The target is a bacterial GGDEF domain-containing protein.

Target sequence: MNIDDISRCSSLLQRIEDVNAERARAFSRLTVIFSTPDRLSGKNIVLLNSDAIHKVFEEFMAANSELLALVEEYNEIASRVGMDEFNVILRG

Starting binder sequence: MSREELERRAYEAFDEALEAYEELLEALTDEDVSPEEVDERASEAKALLQRLARVLRSMVGDEEGARPLRRFERAPEDLQRLAERVVARRRRRR

In silico complex, binder last:
């Protein structure tokens, strides 16, 4: 049993939780962007800030990519020490 | 499919959906745009948003993104219904 590997798994679990929360917040913001506008009646104008919208999408993509990398590292170490692995599903 | 291919498809789907969404919003707010053109832009936006939703579902899975993803998956139908109301109103003014 490698104590360094177990300690690293603990650190990775904490980072995975943090990055997953970042991903969830970015995804929630992204879903609001495409919501139906409430104010199409009368003289209300809806303007989209394309740069801000792309930034939200990039934040989601970056968090998703980091999360996958962390989970891959965790699973590699967990398999060496006989711990349960995350079930990662990538659909094409 | 590799992670890089999935990410490339996500950016492509996002760009296309955002452009179609912007074009639909312009048509919904510009009263000079014909009902037929509103219908066409709504159909395009719906299709592209549904494509984006499928890509995002493959990335976040069912458990972690369930509530925000369900909201996102409803947006195309909500936009279609809004467009139908605008079309009906413009046709009544003719």
């Amino acid at each position: 049993m490698n104590i360094d590997d177990i300690s690293r798994c603990s650190s990775l679990l904490q980072r995975i939780e943090d990055v997953n929360a970042e991903r969830a917040r970015a995804f929630s913001r992204l879903t609001v962007i495409f919501s139906t506008p409430d104010r199409l009646s009368g003289k209300n104008i809806v303007l989209l800030n394309s740069d801000a919208i792309h930034k939200v999408f990039e934040e989601f993509m970056a968090a998703n990519s980091e999360l996958l990398a962390l989970v891959e590292e965790y699973n590699e170490i967990a398999s060496r020490v006989g711990m349960d692995e995350f079930n990662v599903i990538l659909r094409g | 499919m590799s992670r890089e291919e999935l990410e490339r498809r996500a950016y492509e789907a996002f760009d296309e959906a955002l452009e179609a969404y912007e074009e639909l919003l312009e048509a919904l707010t510009d009263e000079d745009v014909s009902p037929e053109e509103v219908d066409e832009r709504a159909s395009e936006a719906k299709a592209l948003l549904q494509r984006l939703a499928r890509v995002l579902r493959s990335m976040v899975g069912d458990e972690e993104g369930a509530r925000p993803l369900r909201r996102f998956e409803r947006a195309p139908e909500d936009l279609q219904r809004l467009a139908e109301r605008v079309v009906a109103r413009r046709r009544r003014r003719r």

All structures and effects on binding described here are computed predictions, not laboratory measurements.

What happens with L to V at position 49 of the binder, where the leucine in helix 2 rests on the target's F34? Predicted binding is reduced, so the starting design remains the baseline. Valine still reaches F34, but the binder's L18 loses that ring and its Y21 loses a hydrogen bond to the target's S35 backbone. The shorter, branched side chain probably unsettles the surrounding packing.

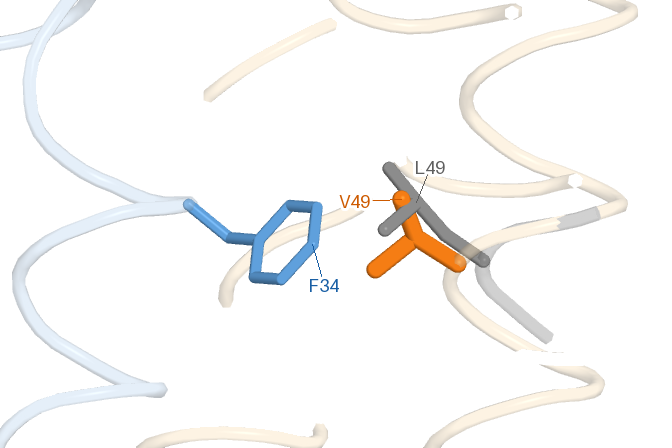
L to V at position 49 beside target F34, with the old side chain gray, the new one orange and the target blue. Here and below, any dashes link polar atoms that lie close in one sampled model; the discussion ignores those that don't recur across predictions.

What about Y to V at position 21 with L to A at position 52? The tyrosine lies against target F34 and L48 and bonds to the S35 backbone, while the leucine only grazes F34. Predicted binding is greatly reduced, and no reliable complex emerges. Both substitutions remove bulk near F34, and valine cannot make the hydrogen bond, so either may contribute.

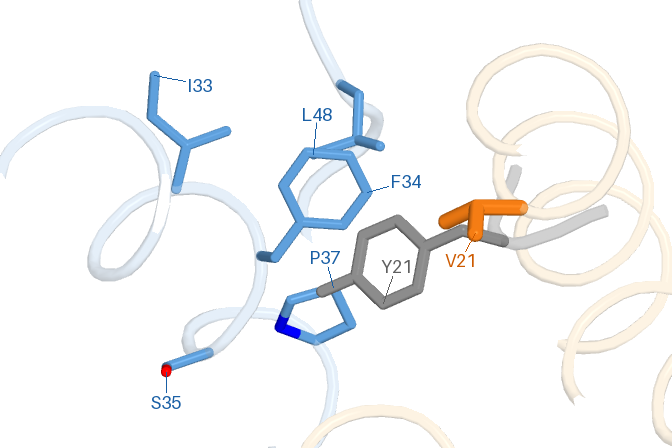
Y to V at position 21, with target I33, F34, S35, P37 and L48.

How does the binder respond to A to W at position 10 and R to Y at position 71? The alanine sits against target M61, and the arginine brushes S28 and T31. The pair is computed to be strongly unfavorable. The binder has no dependable placement, perhaps because tryptophan needs far more room than alanine.

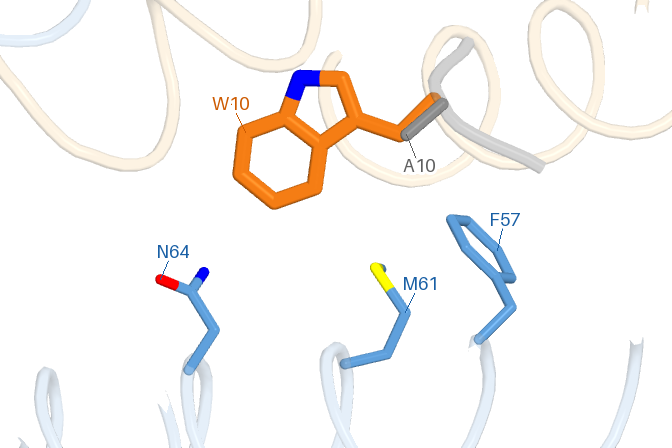
A to W at position 10, with target F57, M61 and N64.

What follows from F to D at position 72, where the ring in helix 3 covers target T31 and F34? Predicted binding is reduced. Aspartate finds no lasting partner, the binder shifts, and its F14 and L18 come off target F34. A charge is probably a poor match for this largely nonpolar patch.

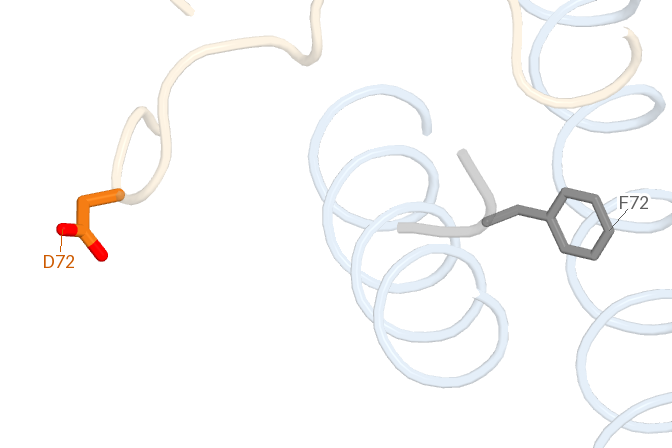
F to D at position 72, with the old binder laid onto the new pose and no target residue close enough to draw.

Suppose a round makes E to F at position 7, which leans on target M61, and R to Q at position 71, at the edge of target S28 and T31? Predicted binding is sharply reduced. With no trustworthy arrangement of the chains, contacts cannot explain why or single out either substitution.

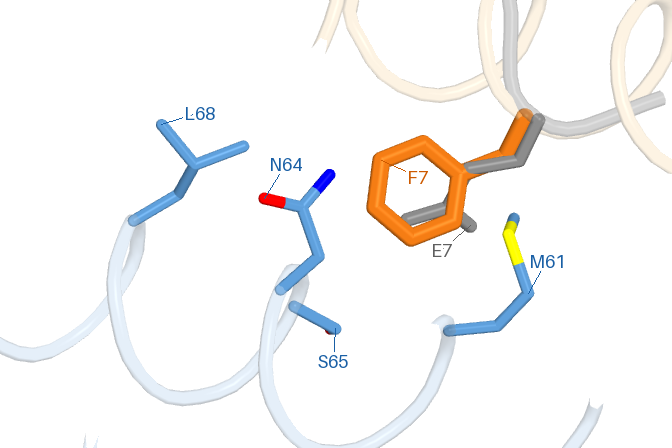
E to F at position 7, with target M61, N64, S65 and L68.

What of Y to V at position 21, L to Y at 25, M to H at 59 and E to D at 64? On the target, the tyrosine engages F34, S35 and L48, the leucine P37 and L48, and the methionine F60 and M61, while the glutamate skims N20 and R23. The set is computed to be highly unfavorable, and the binding mode becomes uncertain. Losing the binder's Y21 is again a suspect, though it is not isolated.

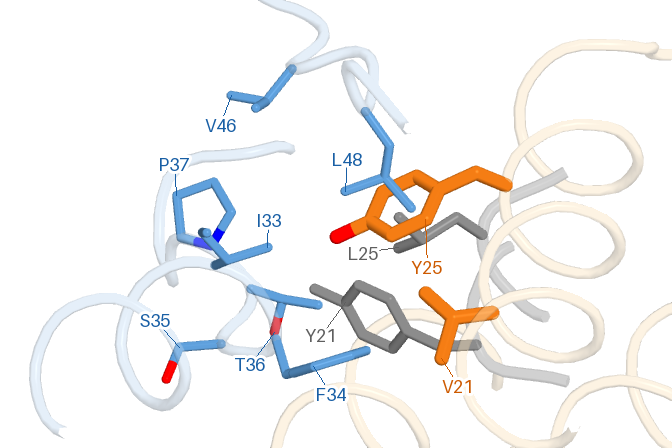
Y to V at position 21 and L to Y at 25, near target F34, S35, P37, V46 and L48.

And M to Y at position 1, Y to V at 11, F to H at 14 and L to I at 56? The methionine meets target G92, the tyrosine F57, E58 and M61, and the leucine F27 and F60. The phenylalanine nestles among target F34, I53, H54 and F57. Predicted binding is greatly reduced, with no convincing complex. A smaller residue at 11 and a more polar ring at 14 plausibly weaken the center of the interface.

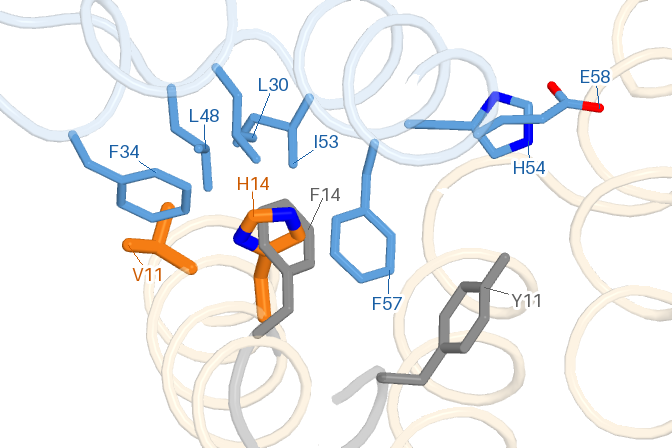
F to H at position 14 and Y to V at 11, near target F34, I53, H54, F57 and E58.

Where do L to F at position 28, L to N at 49, L to V at 79 and L to I at 82 lead? In order, these leucines touch target L40, F34, T36 (faintly), and both T36 and L40. The combination is computed to be strongly unfavorable, and the binder cannot be placed reliably. Polar asparagine beside target F34 is one possible cause.

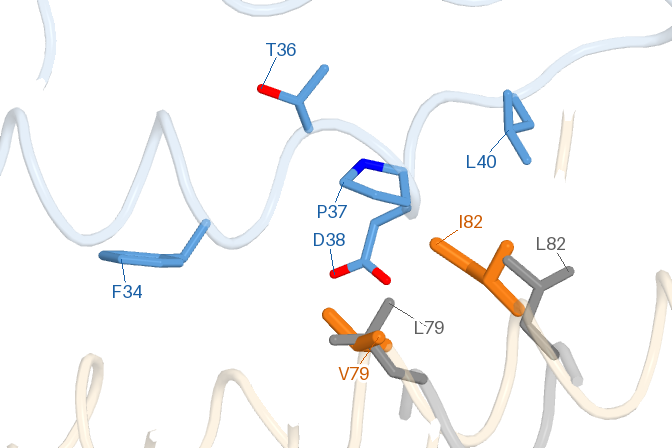
L to I at position 82 and L to V at 79, with target F34, T36, P37, D38 and L40.

What does G to L at position 65 do, given that this loop glycine hardly reaches target F27? Predicted binding is improved, and this design becomes the baseline. Leucine settles against target R23, A24 and F27. Nearby, the binder's D62 forms a salt bridge with target R23, and its E64 hydrogen-bonds to target N20. The new side chain likely covers unused surface and steadies the loop.

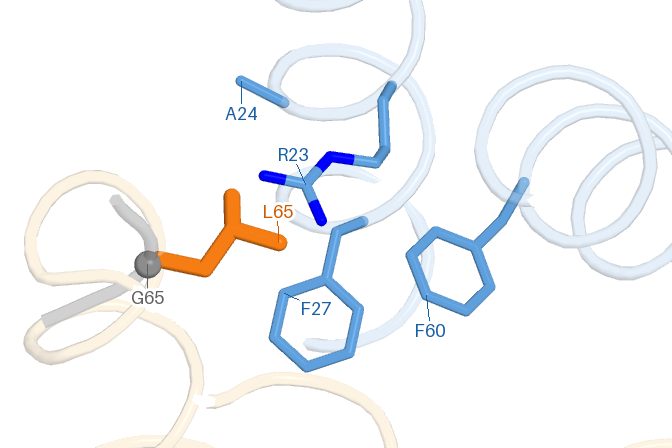
G to L at position 65, with target R23, A24, F27 and F60.

From this baseline, what comes of Y to F at position 11, L to W at 69, R to Q at 71 and F to K at 72? The tyrosine contacts target F57 and M61, the leucine F27, the arginine T31 and V32 (lightly), and the phenylalanine T31 and F34. Predicted binding is greatly reduced. Position 11 keeps its partners, but the other new residues make no lasting contact and the binder shifts. Its F14 and L18 leave target F34, as they do with aspartate at 72, which suggests that either charge is unwelcome there.

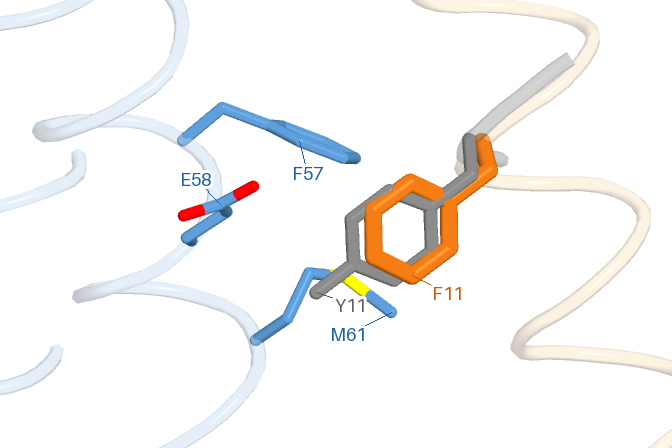
Y to F at position 11, with target F57, E58 and M61.

How does A to F at position 10, the alanine against target M61, fare alone? It is computed to be strongly unfavorable. The ring reaches target F57 and M61, and the binder's Y11 gains a hydrogen bond to target E58, although its F14 loses target H54. These contacts do not readily explain so large a loss. Together with the earlier tryptophan, the result suggests that helix 1 needs a small residue here to seat well.

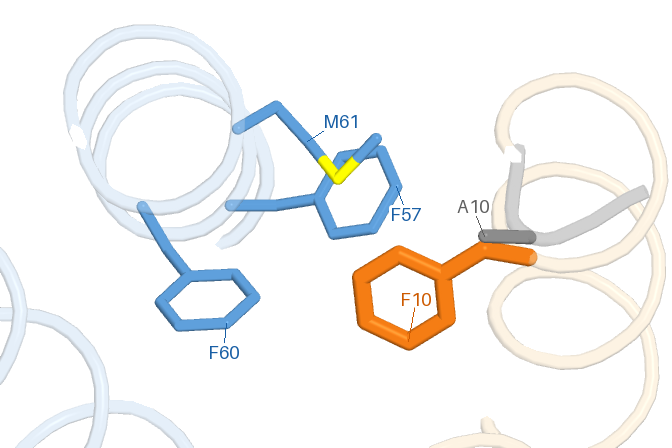
A to F at position 10, with target F57, F60 and M61.

What if a round combines F to S at position 14, R to Q at 57, M to Y at 59 and D to E at 62? The phenylalanine sits among target F34, I53, H54 and F57, the arginine lies near the like-charged R91, the methionine touches M61, and the aspartate pairs with R23. Predicted binding is severely reduced, and no clear binding mode remains. Losing the central ring probably outweighs any relief of charge repulsion, though the other substitutions may matter too.

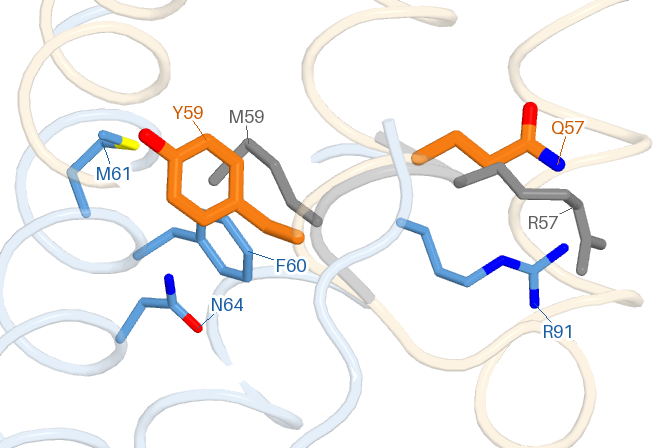
M to Y at position 59 and R to Q at 57, with target F60, M61, N64 and R91.

What about S to T at position 2, E to N at 26, L to M at 69 and F to L at 72? The first two have no regular partner, while the leucine lies on target F27 and the phenylalanine on T31 and F34. The set is computed to be favorable, and all four enter the baseline. Positions 69 and 72 keep their partners, the binder's F14 and L52 gain target L30 and F34 respectively, and its R71 hydrogen-bonds to target T31. Leucine, unlike aspartate or lysine, keeps position 72 nonpolar and may let neighbors settle closer, but no single substitution can be credited.

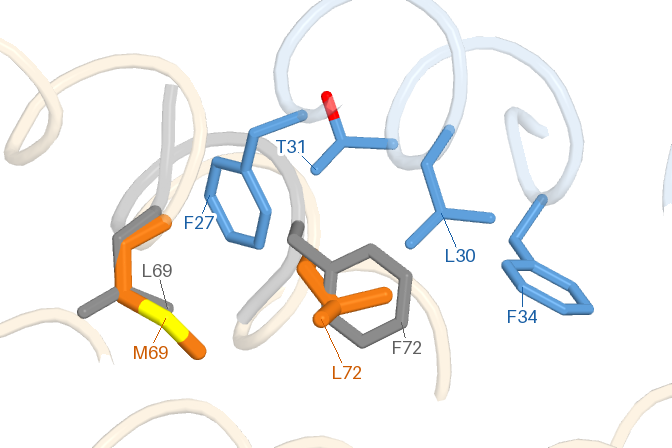
F to L at position 72 and L to M at 69, with target F27, L30, T31 and F34.

How do Y to S at position 11, Y to A at 21, T to Q at 29 and L to V at 65 play out? The first tyrosine engages target F57, E58 and M61, and the second I33, F34, S35 and L48. The threonine touches target V46, and the leucine R23, A24 and F27. Predicted binding is greatly reduced. Glutamine bonds to the V46 backbone, but serine and alanine scarcely reach the target, and valine loses R23. The missing rings and their hydrogen bonds likely dominate.

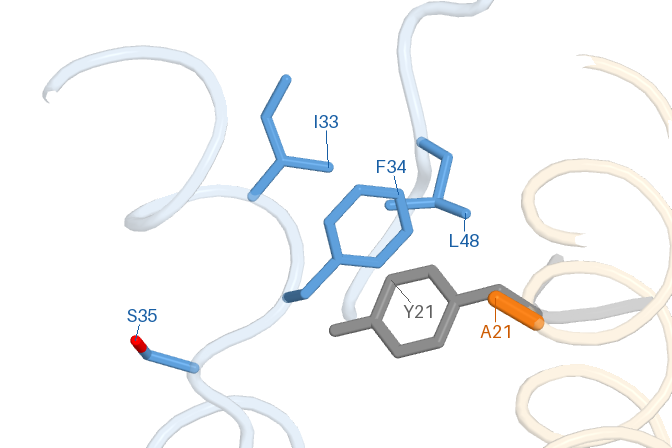
Y to A at position 21, with target I33, F34, S35 and L48.

What is the effect of E to D at position 31, a loop residue with no consistent target contact? Predicted binding is essentially unchanged, and the baseline keeps glutamate. Aspartate has the same charge and also finds no partner, which probably explains the tie.

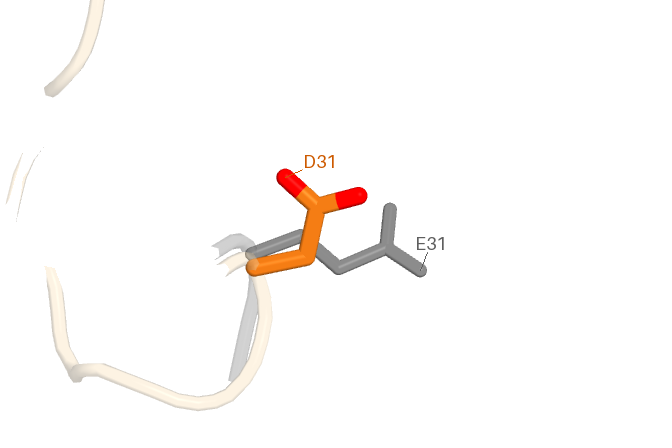
E to D at position 31, with no target residue close enough to draw.

And F to Y at position 14 with M to Y at 69? The phenylalanine is surrounded by target L30, F34, I53, H54 and F57, and the methionine rests on F27. The pair is computed to be highly unfavorable. The tyrosines hydrogen-bond to target H54 and R23 respectively, but position 14 loses L30 and F34, and the binder's D15 and Y21 lose their bonds to target H54 and S35. The added hydroxyl may draw the ring at 14 out of its nonpolar pocket, although bulk at 69 could also contribute.

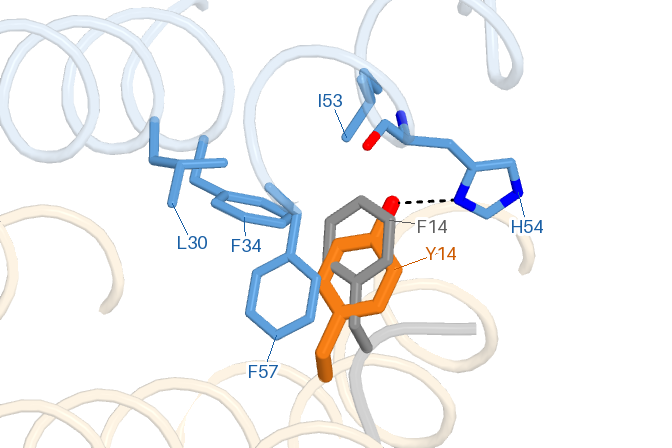
F to Y at position 14, with target L30, F34, I53, H54 and F57.

What happens when T to A at position 29, which touches target V46, accompanies E to D at the unengaged position 31? Predicted binding is improved, and both are kept. Alanine fits against target L40 and N44 and bonds to N44 through its backbone, while aspartate meets S41 and bonds to the G42 backbone. The binder's E22 and N26 also bond to the backbone of target L48 and V46. Since aspartate alone makes little difference, the smaller residue at 29 probably allows the closer approach, perhaps with help from aspartate.

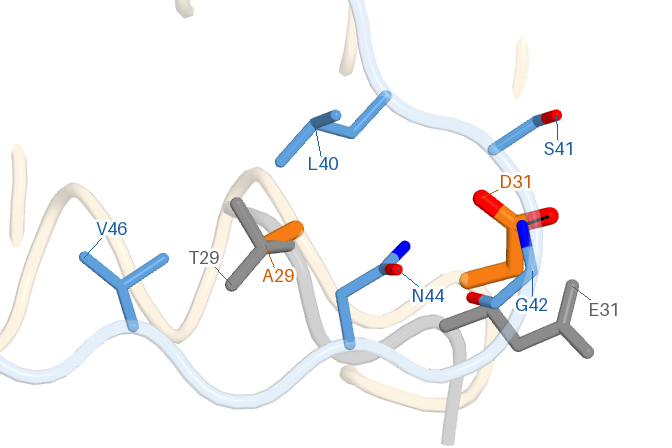
T to A at position 29 and E to D at 31, with target L40, S41, G42, N44 and V46.

This design is the best overall, with predicted binding greatly improved over the start. It carries T2, N26, A29, D31, L65, M69 and L72.

Final binder sequence: MTREELERRAYEAFDEALEAYEELLNALADDDVSPEEVDERASEAKALLQRLARVLRSMVGDEELARPMRRLERAPEDLQRLAERVVARRRRRR

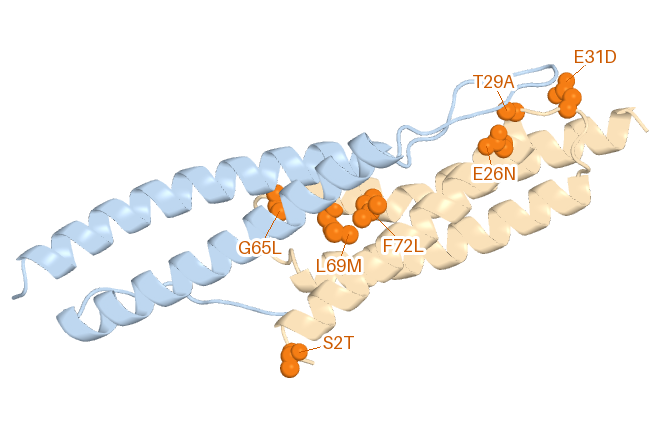
The final complex, with the target pale blue, the binder pale orange and side chains that differ from the start as orange spheres.

So what does this target want? The predictions favor nonpolar cover over its F27, F34, F57 and M61. On the binder, that means phenylalanine at 14, tyrosine at 11, leucine at 49, and a tyrosine at 21 that both packs and bonds to the target backbone. Leucine at 65, methionine at 69 and leucine at 72 suit the target helix running from R23 to T31 and the adjoining F34. Alanine is favored at binder positions 10 and 29, where the chains come close, and polar residues at the rim, such as binder N26, D31 and D62, find backbone or charged partners.

The predictions disfavor bulk at binder position 10, charge at 72, a shorter side chain at 49, and combinations that strip the rings from 11, 14 or 21 or make 14 more polar. In these models, new hydrogen bonds do not make up for lost packing at the center of the interface.